# Shaping a minibinder against a ComEA-related protein

The target is a ComEA-related DNA-binding/uptake protein from Geotalea.

Target sequence: MTVRSQRFIVWLFALFLVASLLYKGHCLRAKTGPAVAFLSWSTGRVTVRVKGDVPRSGIYRLPDGSTVGTVTNMTIIDPAFLPAPDVNLQTLLKPGMILDVKQKGLKKYVLSISYMKAKERLILGVPLDLGLMEEDDWEALPGIGPTTAKDIVNYRQDNGGFCSIEELKSVKGISEGKVEKIRGFFMSK

Starting binder: SEKEYLKLLLEMLKRVEKKAKKNGNSKEVIDILKEIQSEVEKELKSDSQDEEKVREFVEQVKAKLAIVYELNDEETVKLIIKIIMKLS

This is the structural model for those sequences.
């Protein structure tokens, strides 16, 4: 092995170590909410709730790629009502989005966006969001008891969230078999 | 069969109503649960029972349950979720 080959091997090892650190830091720092686990949203339909000062409140299932503007056009009676300046009609709908429409002043409306909690998602068959799960939400899943639910929440807090549903195997008391039982609740059909 | 699914749904909705009454939920919540039961009874009496129609109807029932879930107590919500999981 030449001196040049030894330097190349050392350089590759250093690059691998740097890449590993960047990847680990990205996962821990970038995950303020659910991101990667929901690629299954790319097909079919998105389910949202519309409420507030609208005549046609309720649950809406719309094609993937529908926007906030799509929903407001369907639910506001008077087309003369204009969105307030801070309303972005081009915002894409995400599974479990709640659109709270409030009438403000004459012929204006504002929009508040929030997300369904896990129990509402379970009732509707909307994919669960790893970042929005509370302790009692985990208990609602098959094979998850109070102790395991607490350990999941503690792991999430200690590690800055979950990168994927597969990371649950790192939680005490969770086997691959338990992950397989619950994986479907986090995936779109 | 689709009629068997609707019969199971109706029986389970009656259990949800009974639980909600026992736990002191508001009259509004109870009336909504009774309305849902009435809709299922009407669908059950329908002669036209194809799989697509029944699936769409069940999704409408789920939507109504999801709208009122936060008005129900924790035990009633757990029962609703158990029913949904059995129907899936």

Nothing here was measured in a lab: every structure and every effect is a computed prediction.

## The binder's third helix

The first candidate carries K62R and I67E, which are predicted to make it a far better binder than the starting design. The binder's Lys62 only grazes target Ile123 and Leu124, whereas Arg62 rests against Ile123 and hydrogen-bonds to its backbone. Glu67, like the isoleucine before it, just brushes target Arg49, and the binder's Glu70 loses its salt bridge to that residue. Arginine's new bond is the likeliest explanation, though the changes arrive together. This candidate becomes the incumbent.

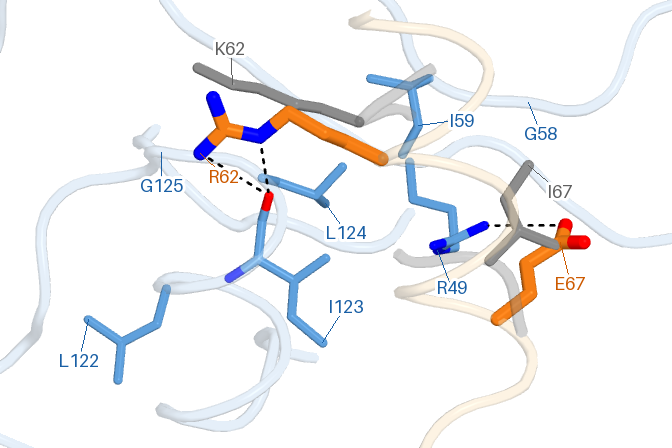
K62R and I67E near target Arg49, Ile123 and Leu124, with old side chains gray, new ones orange and target residues blue. Throughout, dashed lines are the polar contacts of just the one model drawn; a bond that most other predictions lack is treated as absent in the text.

For L65Y with A66R, the computed effect is strongly unfavorable. No reliable bound arrangement emerges. In the incumbent, Leu65 skims target Ile123 while little Ala66 nestles against Ile123 and Leu124, so larger residues may simply not fit.

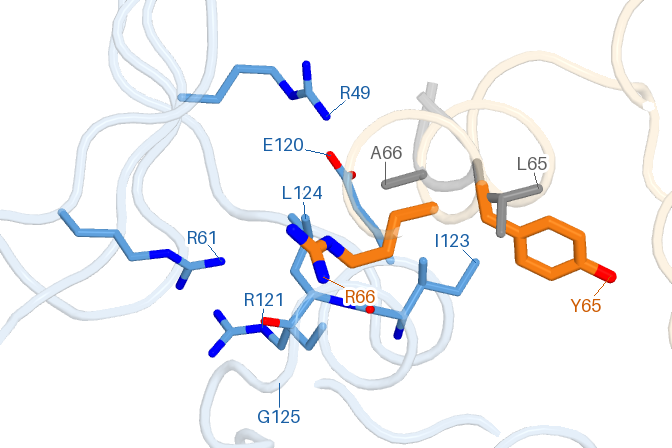
L65Y and A66R laid onto the incumbent's pose, near target Glu120, Ile123 and Leu124.

In the presence of E67L and V77I, modelled binding appears diminished. Leu67 gives up glutamate's faint touch on target Arg49, and Ile77 meets target Lys119 just as valine does. The binder's Arg62 picks up Leu124 while its Ala66 loses Ile123. Removing a negative charge near Arg49 could be the cost.

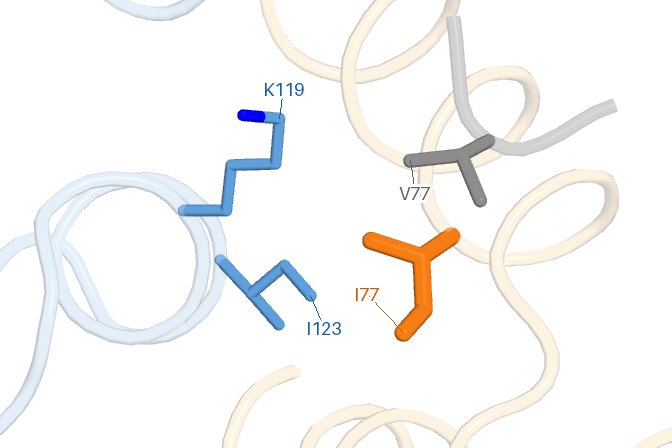
V77I beside target Lys119 and Ile123.

R62I and E67W are expected to leave the binder far inferior to the incumbent, and the complex has no dependable structure. Isoleucine's side chain cannot supply arginine's hydrogen bond to target Ile123, and tryptophan puts bulk where an acid sat near target Arg49.

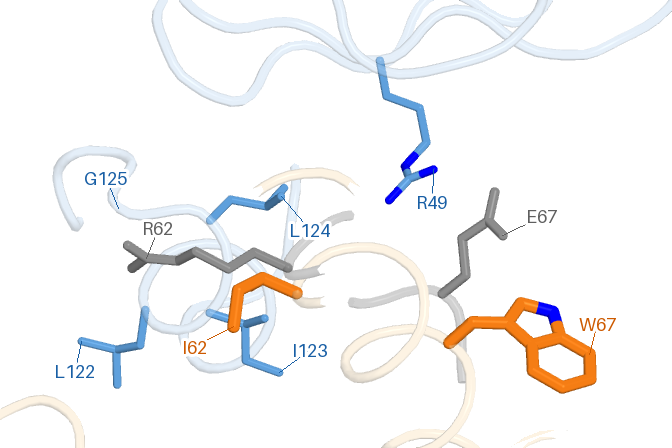
R62I and E67W overlaid on the incumbent's pose, near target Arg49 and Ile123.

The predicted effect of R62Y with A63F is unfavorable. Tyr62 makes only glancing contact with target Ile123 and Leu124, without the backbone bond. Phe63 reaches beyond alanine's partner, target Ile59, to Arg61 and Leu124, and the binder settles differently. The broader contact apparently does not make up for what is lost.

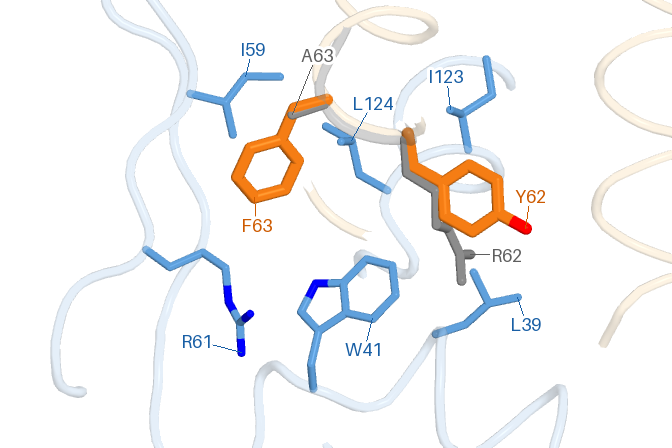
R62Y and A63F near target Ile59, Arg61 and Ile123, with the old binder laid onto the new pose.

## Along helices 3 and 4

With A66V and M85R, computed binding drops sharply. The binder's Met85, on helix 4, lies against target Leu122, Leu141 and Phe185. Arg85 leaves that greasy patch to touch Pro142 and hydrogen-bond to the backbone of Ala140. Val66 keeps alanine's partners and adds target Glu120. The binder shifts and gains other contacts, including Glu70's old salt bridge, but these seem a poor trade for hydrophobic packing.

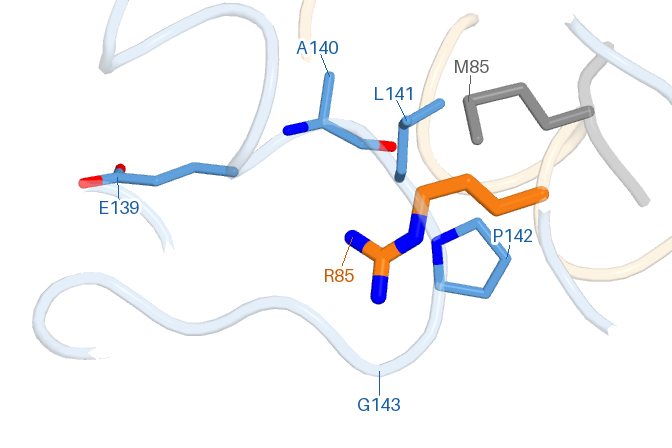
M85R near target Ala140, Leu141 and Pro142, with the old binder laid onto the new pose.

R62I and E70W make for a much poorer predicted binder, with no convincing placement on the target. The incumbent's Glu70 has no stable partner to lose, which casts suspicion on the missing Arg62, although tryptophan's bulk could also interfere.

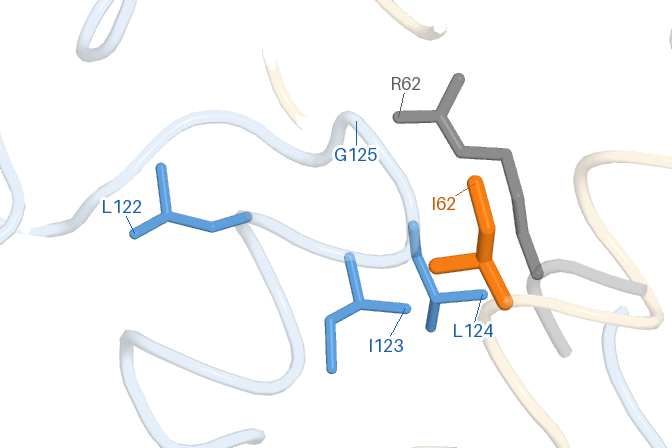
R62I on the incumbent's pose, beside target Leu122, Ile123 and Leu124.

For A66R with E67Y, the expected effect is heavily unfavorable. Again the binding geometry is unresolved. Both candidates containing Arg66 share this fate, suggesting that a long, charged side chain is ill suited to alanine's spot against target Ile123 and Leu124. Tyr67 also removes the acid near target Arg49.

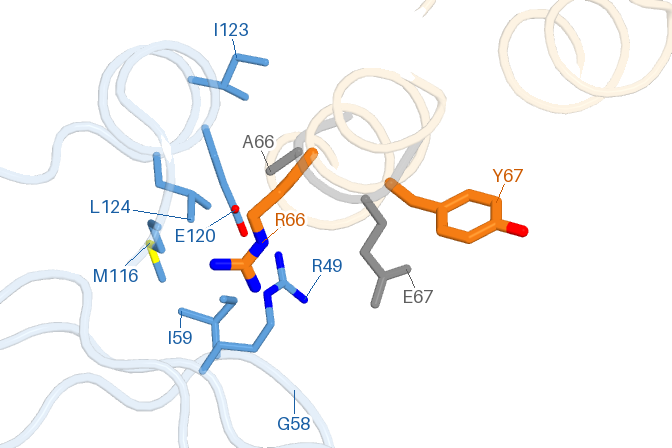
A66R and E67Y superimposed on the incumbent's pose, near target Arg49, Ile123 and Leu124.

## Around target Arg61 and Ile123

In the presence of E59S and I84L, predicted binding appears essentially unaffected. The binder's Glu59 forms a salt bridge with target Arg61, and Ser59 substitutes a hydrogen bond. Leu84 leans on target Ile123 as isoleucine does, while the binder's Ile81 gains Leu122. Each replacement seems to do a similar job, and the incumbent stays.

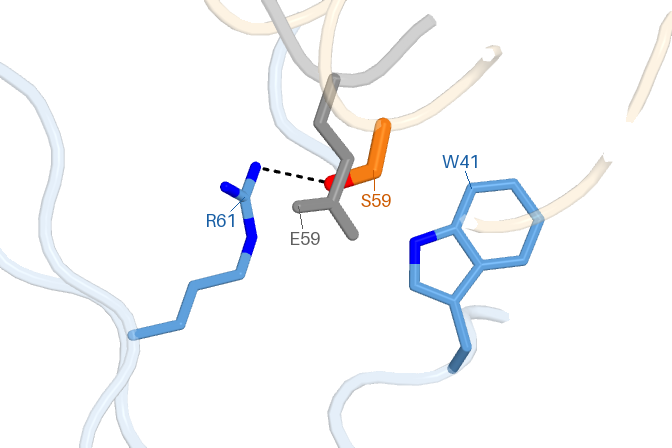
E59S beside target Trp41 and Arg61.

L65P and I84V are computed to leave the binder well below the incumbent, without a trustworthy pose. Proline lacks the backbone NH a helix relies on, so it may distort helix 3 beside target Ile123. Valine also shortens a side chain that presses on that same residue.

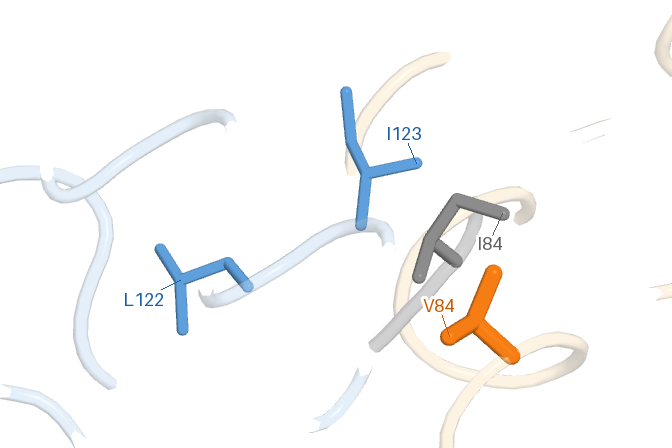
I84V placed on the incumbent's pose, beside target Leu122 and Ile123.

The modelled effect of E59W with I81K is strongly unfavorable, and no clear binding mode appears. Tryptophan cannot keep the salt bridge to target Arg61. Lys81 replaces a hydrophobic residue lying against target Lys119 and Ile123, plausibly bringing like charges together.

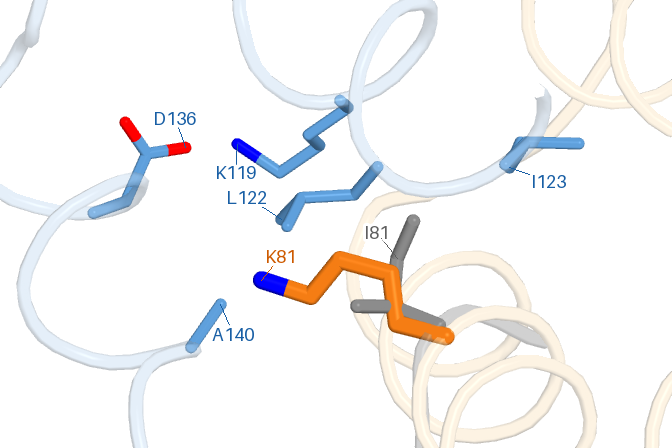
I81K on the incumbent's pose, near target Lys119, Leu122 and Ile123.

With R62Y and I84A, predicted binding is greatly weakened. Tyr62 again lacks the backbone bond, and Ala84 scarcely reaches target Leu122 and Ile123. The binder moves, its Ile81 trading Ile123 for Leu122. Both helices thus loosen their hold on target Ile123, a likely cause of the decline.

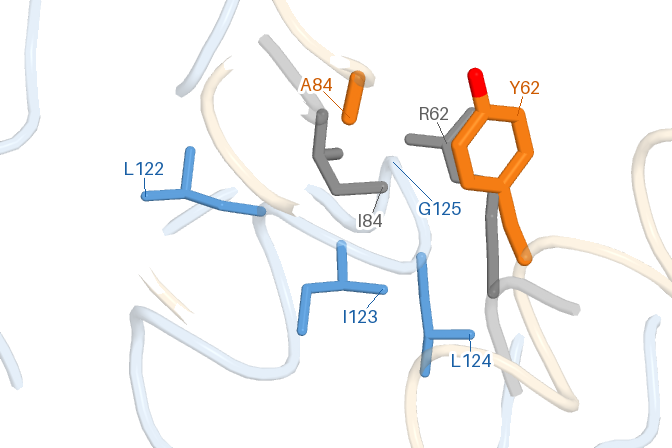
R62Y and I84A around target Leu122, Ile123 and Leu124.

E59D and R62L are expected to bind far less well than the incumbent, and their placement is uncertain. Aspartate keeps the charge facing target Arg61 but has less reach. Since serine is tolerated there in another pairing, leucine's inability to replace Arg62's hydrogen bond looks the more probable problem.

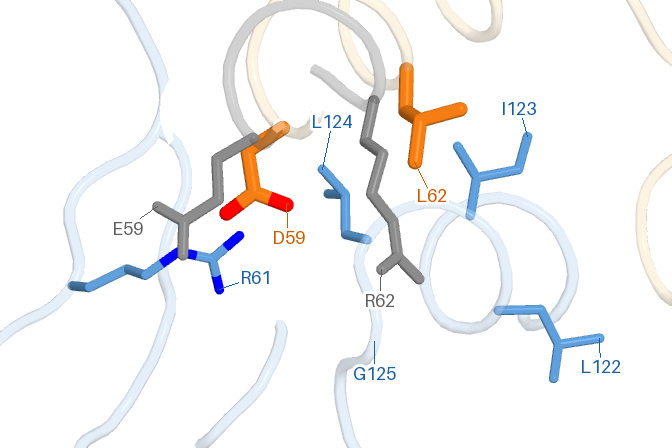
E59D and R62L overlaid on the incumbent's pose, near target Arg61 and Ile123.

## Helix 4 and the binder's Tyr69

For E52K with M85I, the computed effect is favorable. Binder position 52 has no lasting target contact with either residue. Ile85 keeps methionine's partners, target Leu122, Leu141 and Phe185, and adds Ala140 and Pro142. The binder's Leu65 now settles onto Ile123, and its Ser88 onto Phe185. A better hydrophobic fit at 85 is the natural reading, though the charge reversal may contribute. This candidate becomes the incumbent, keeping K62R and I67E.

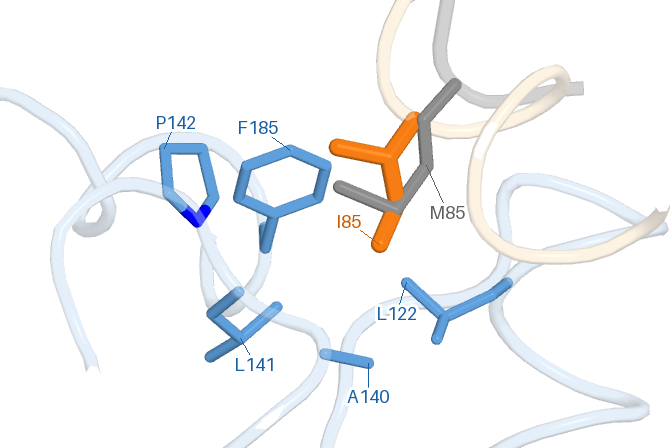
M85I among target Leu122, Ala140, Leu141, Pro142 and Phe185.

In the presence of Y69H and I84L, modelled binding falls steeply. The binder's Tyr69 spans target Lys119 and Ile123, but His69 reaches only Ile123. Leu84 loses the contact isoleucine now makes with target Leu122. The binder's Leu65 and Ala66 slip off Ile123, and Glu70 takes over a salt bridge with Arg49 from Glu67 while nearing the like-charged target Glu120. Histidine is the stronger suspect, though I84L's earlier tolerance came in a different background.

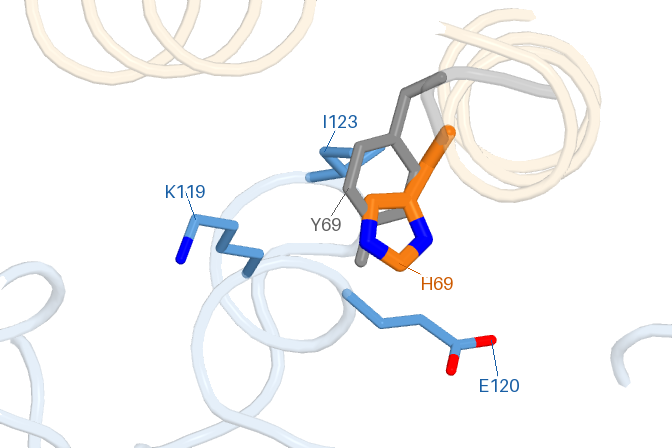
Y69H beside target Lys119, Glu120 and Ile123.

Y69I and V77K give a predicted binder far inferior to the incumbent. Ile69 retains both of tyrosine's partners, but Lys77 abandons valine's contact with target Lys119, perhaps through charge repulsion. The binder's Ser88 also leaves target Phe185. Losing the aromatic ring may matter too.

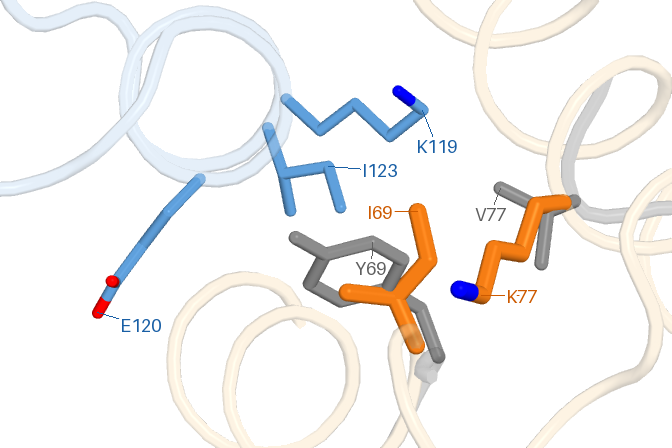
Y69I and V77K near target Lys119, Glu120 and Ile123.

## What this target wants

The best design carries E52K, K62R, I67E and M85I. It is predicted to bind far better than the start, with a confidently modelled interface.

Final binder: SEKEYLKLLLEMLKRVEKKAKKNGNSKEVIDILKEIQSEVEKELKSDSQDEKKVREFVEQVRAKLAEVYELNDEETVKLIIKIIIKLS

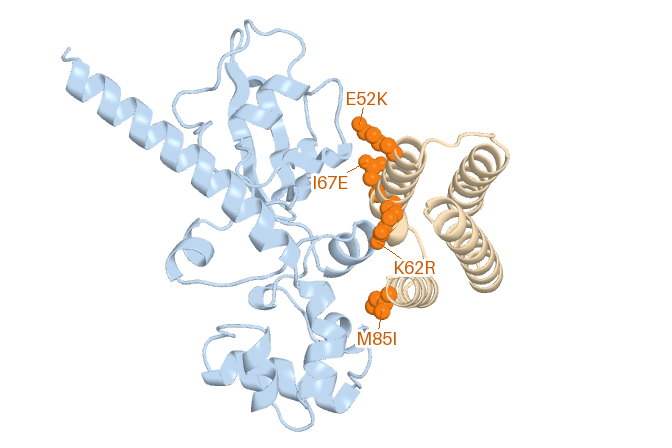
The final complex, target pale blue and binder pale orange, with side chains that differ from the start as orange spheres.

The predictions favor a hydrophobic clasp around target Ile123, built from the binder's Leu65, Ala66, Tyr69, Ile80, Ile81 and Ile84. They favor arginine at binder position 62, which in the final model hydrogen-bonds to the backbone of target Leu122 and Ile123. Every candidate replacing it scores lower, though always alongside another change.

Small residues appear to suit binder positions 63 and 66, and tyrosine position 69. Isoleucine is preferred at 85, against the target patch of Leu122, Ala140, Leu141, Pro142 and Phe185. At the edges, the models favor Val77 against target Lys119 and an acid at 67 facing target Arg49, while position 59 accepts glutamate or serine near target Arg61.

The predictions argue against positive charges at binder positions 66, 77, 81 and 85, proline within helix 3, and a shorter side chain at 84. Extra contacts alone are a poor guide: the favored designs keep both the backbone hydrogen bonding and the snug hydrophobic core of the interface.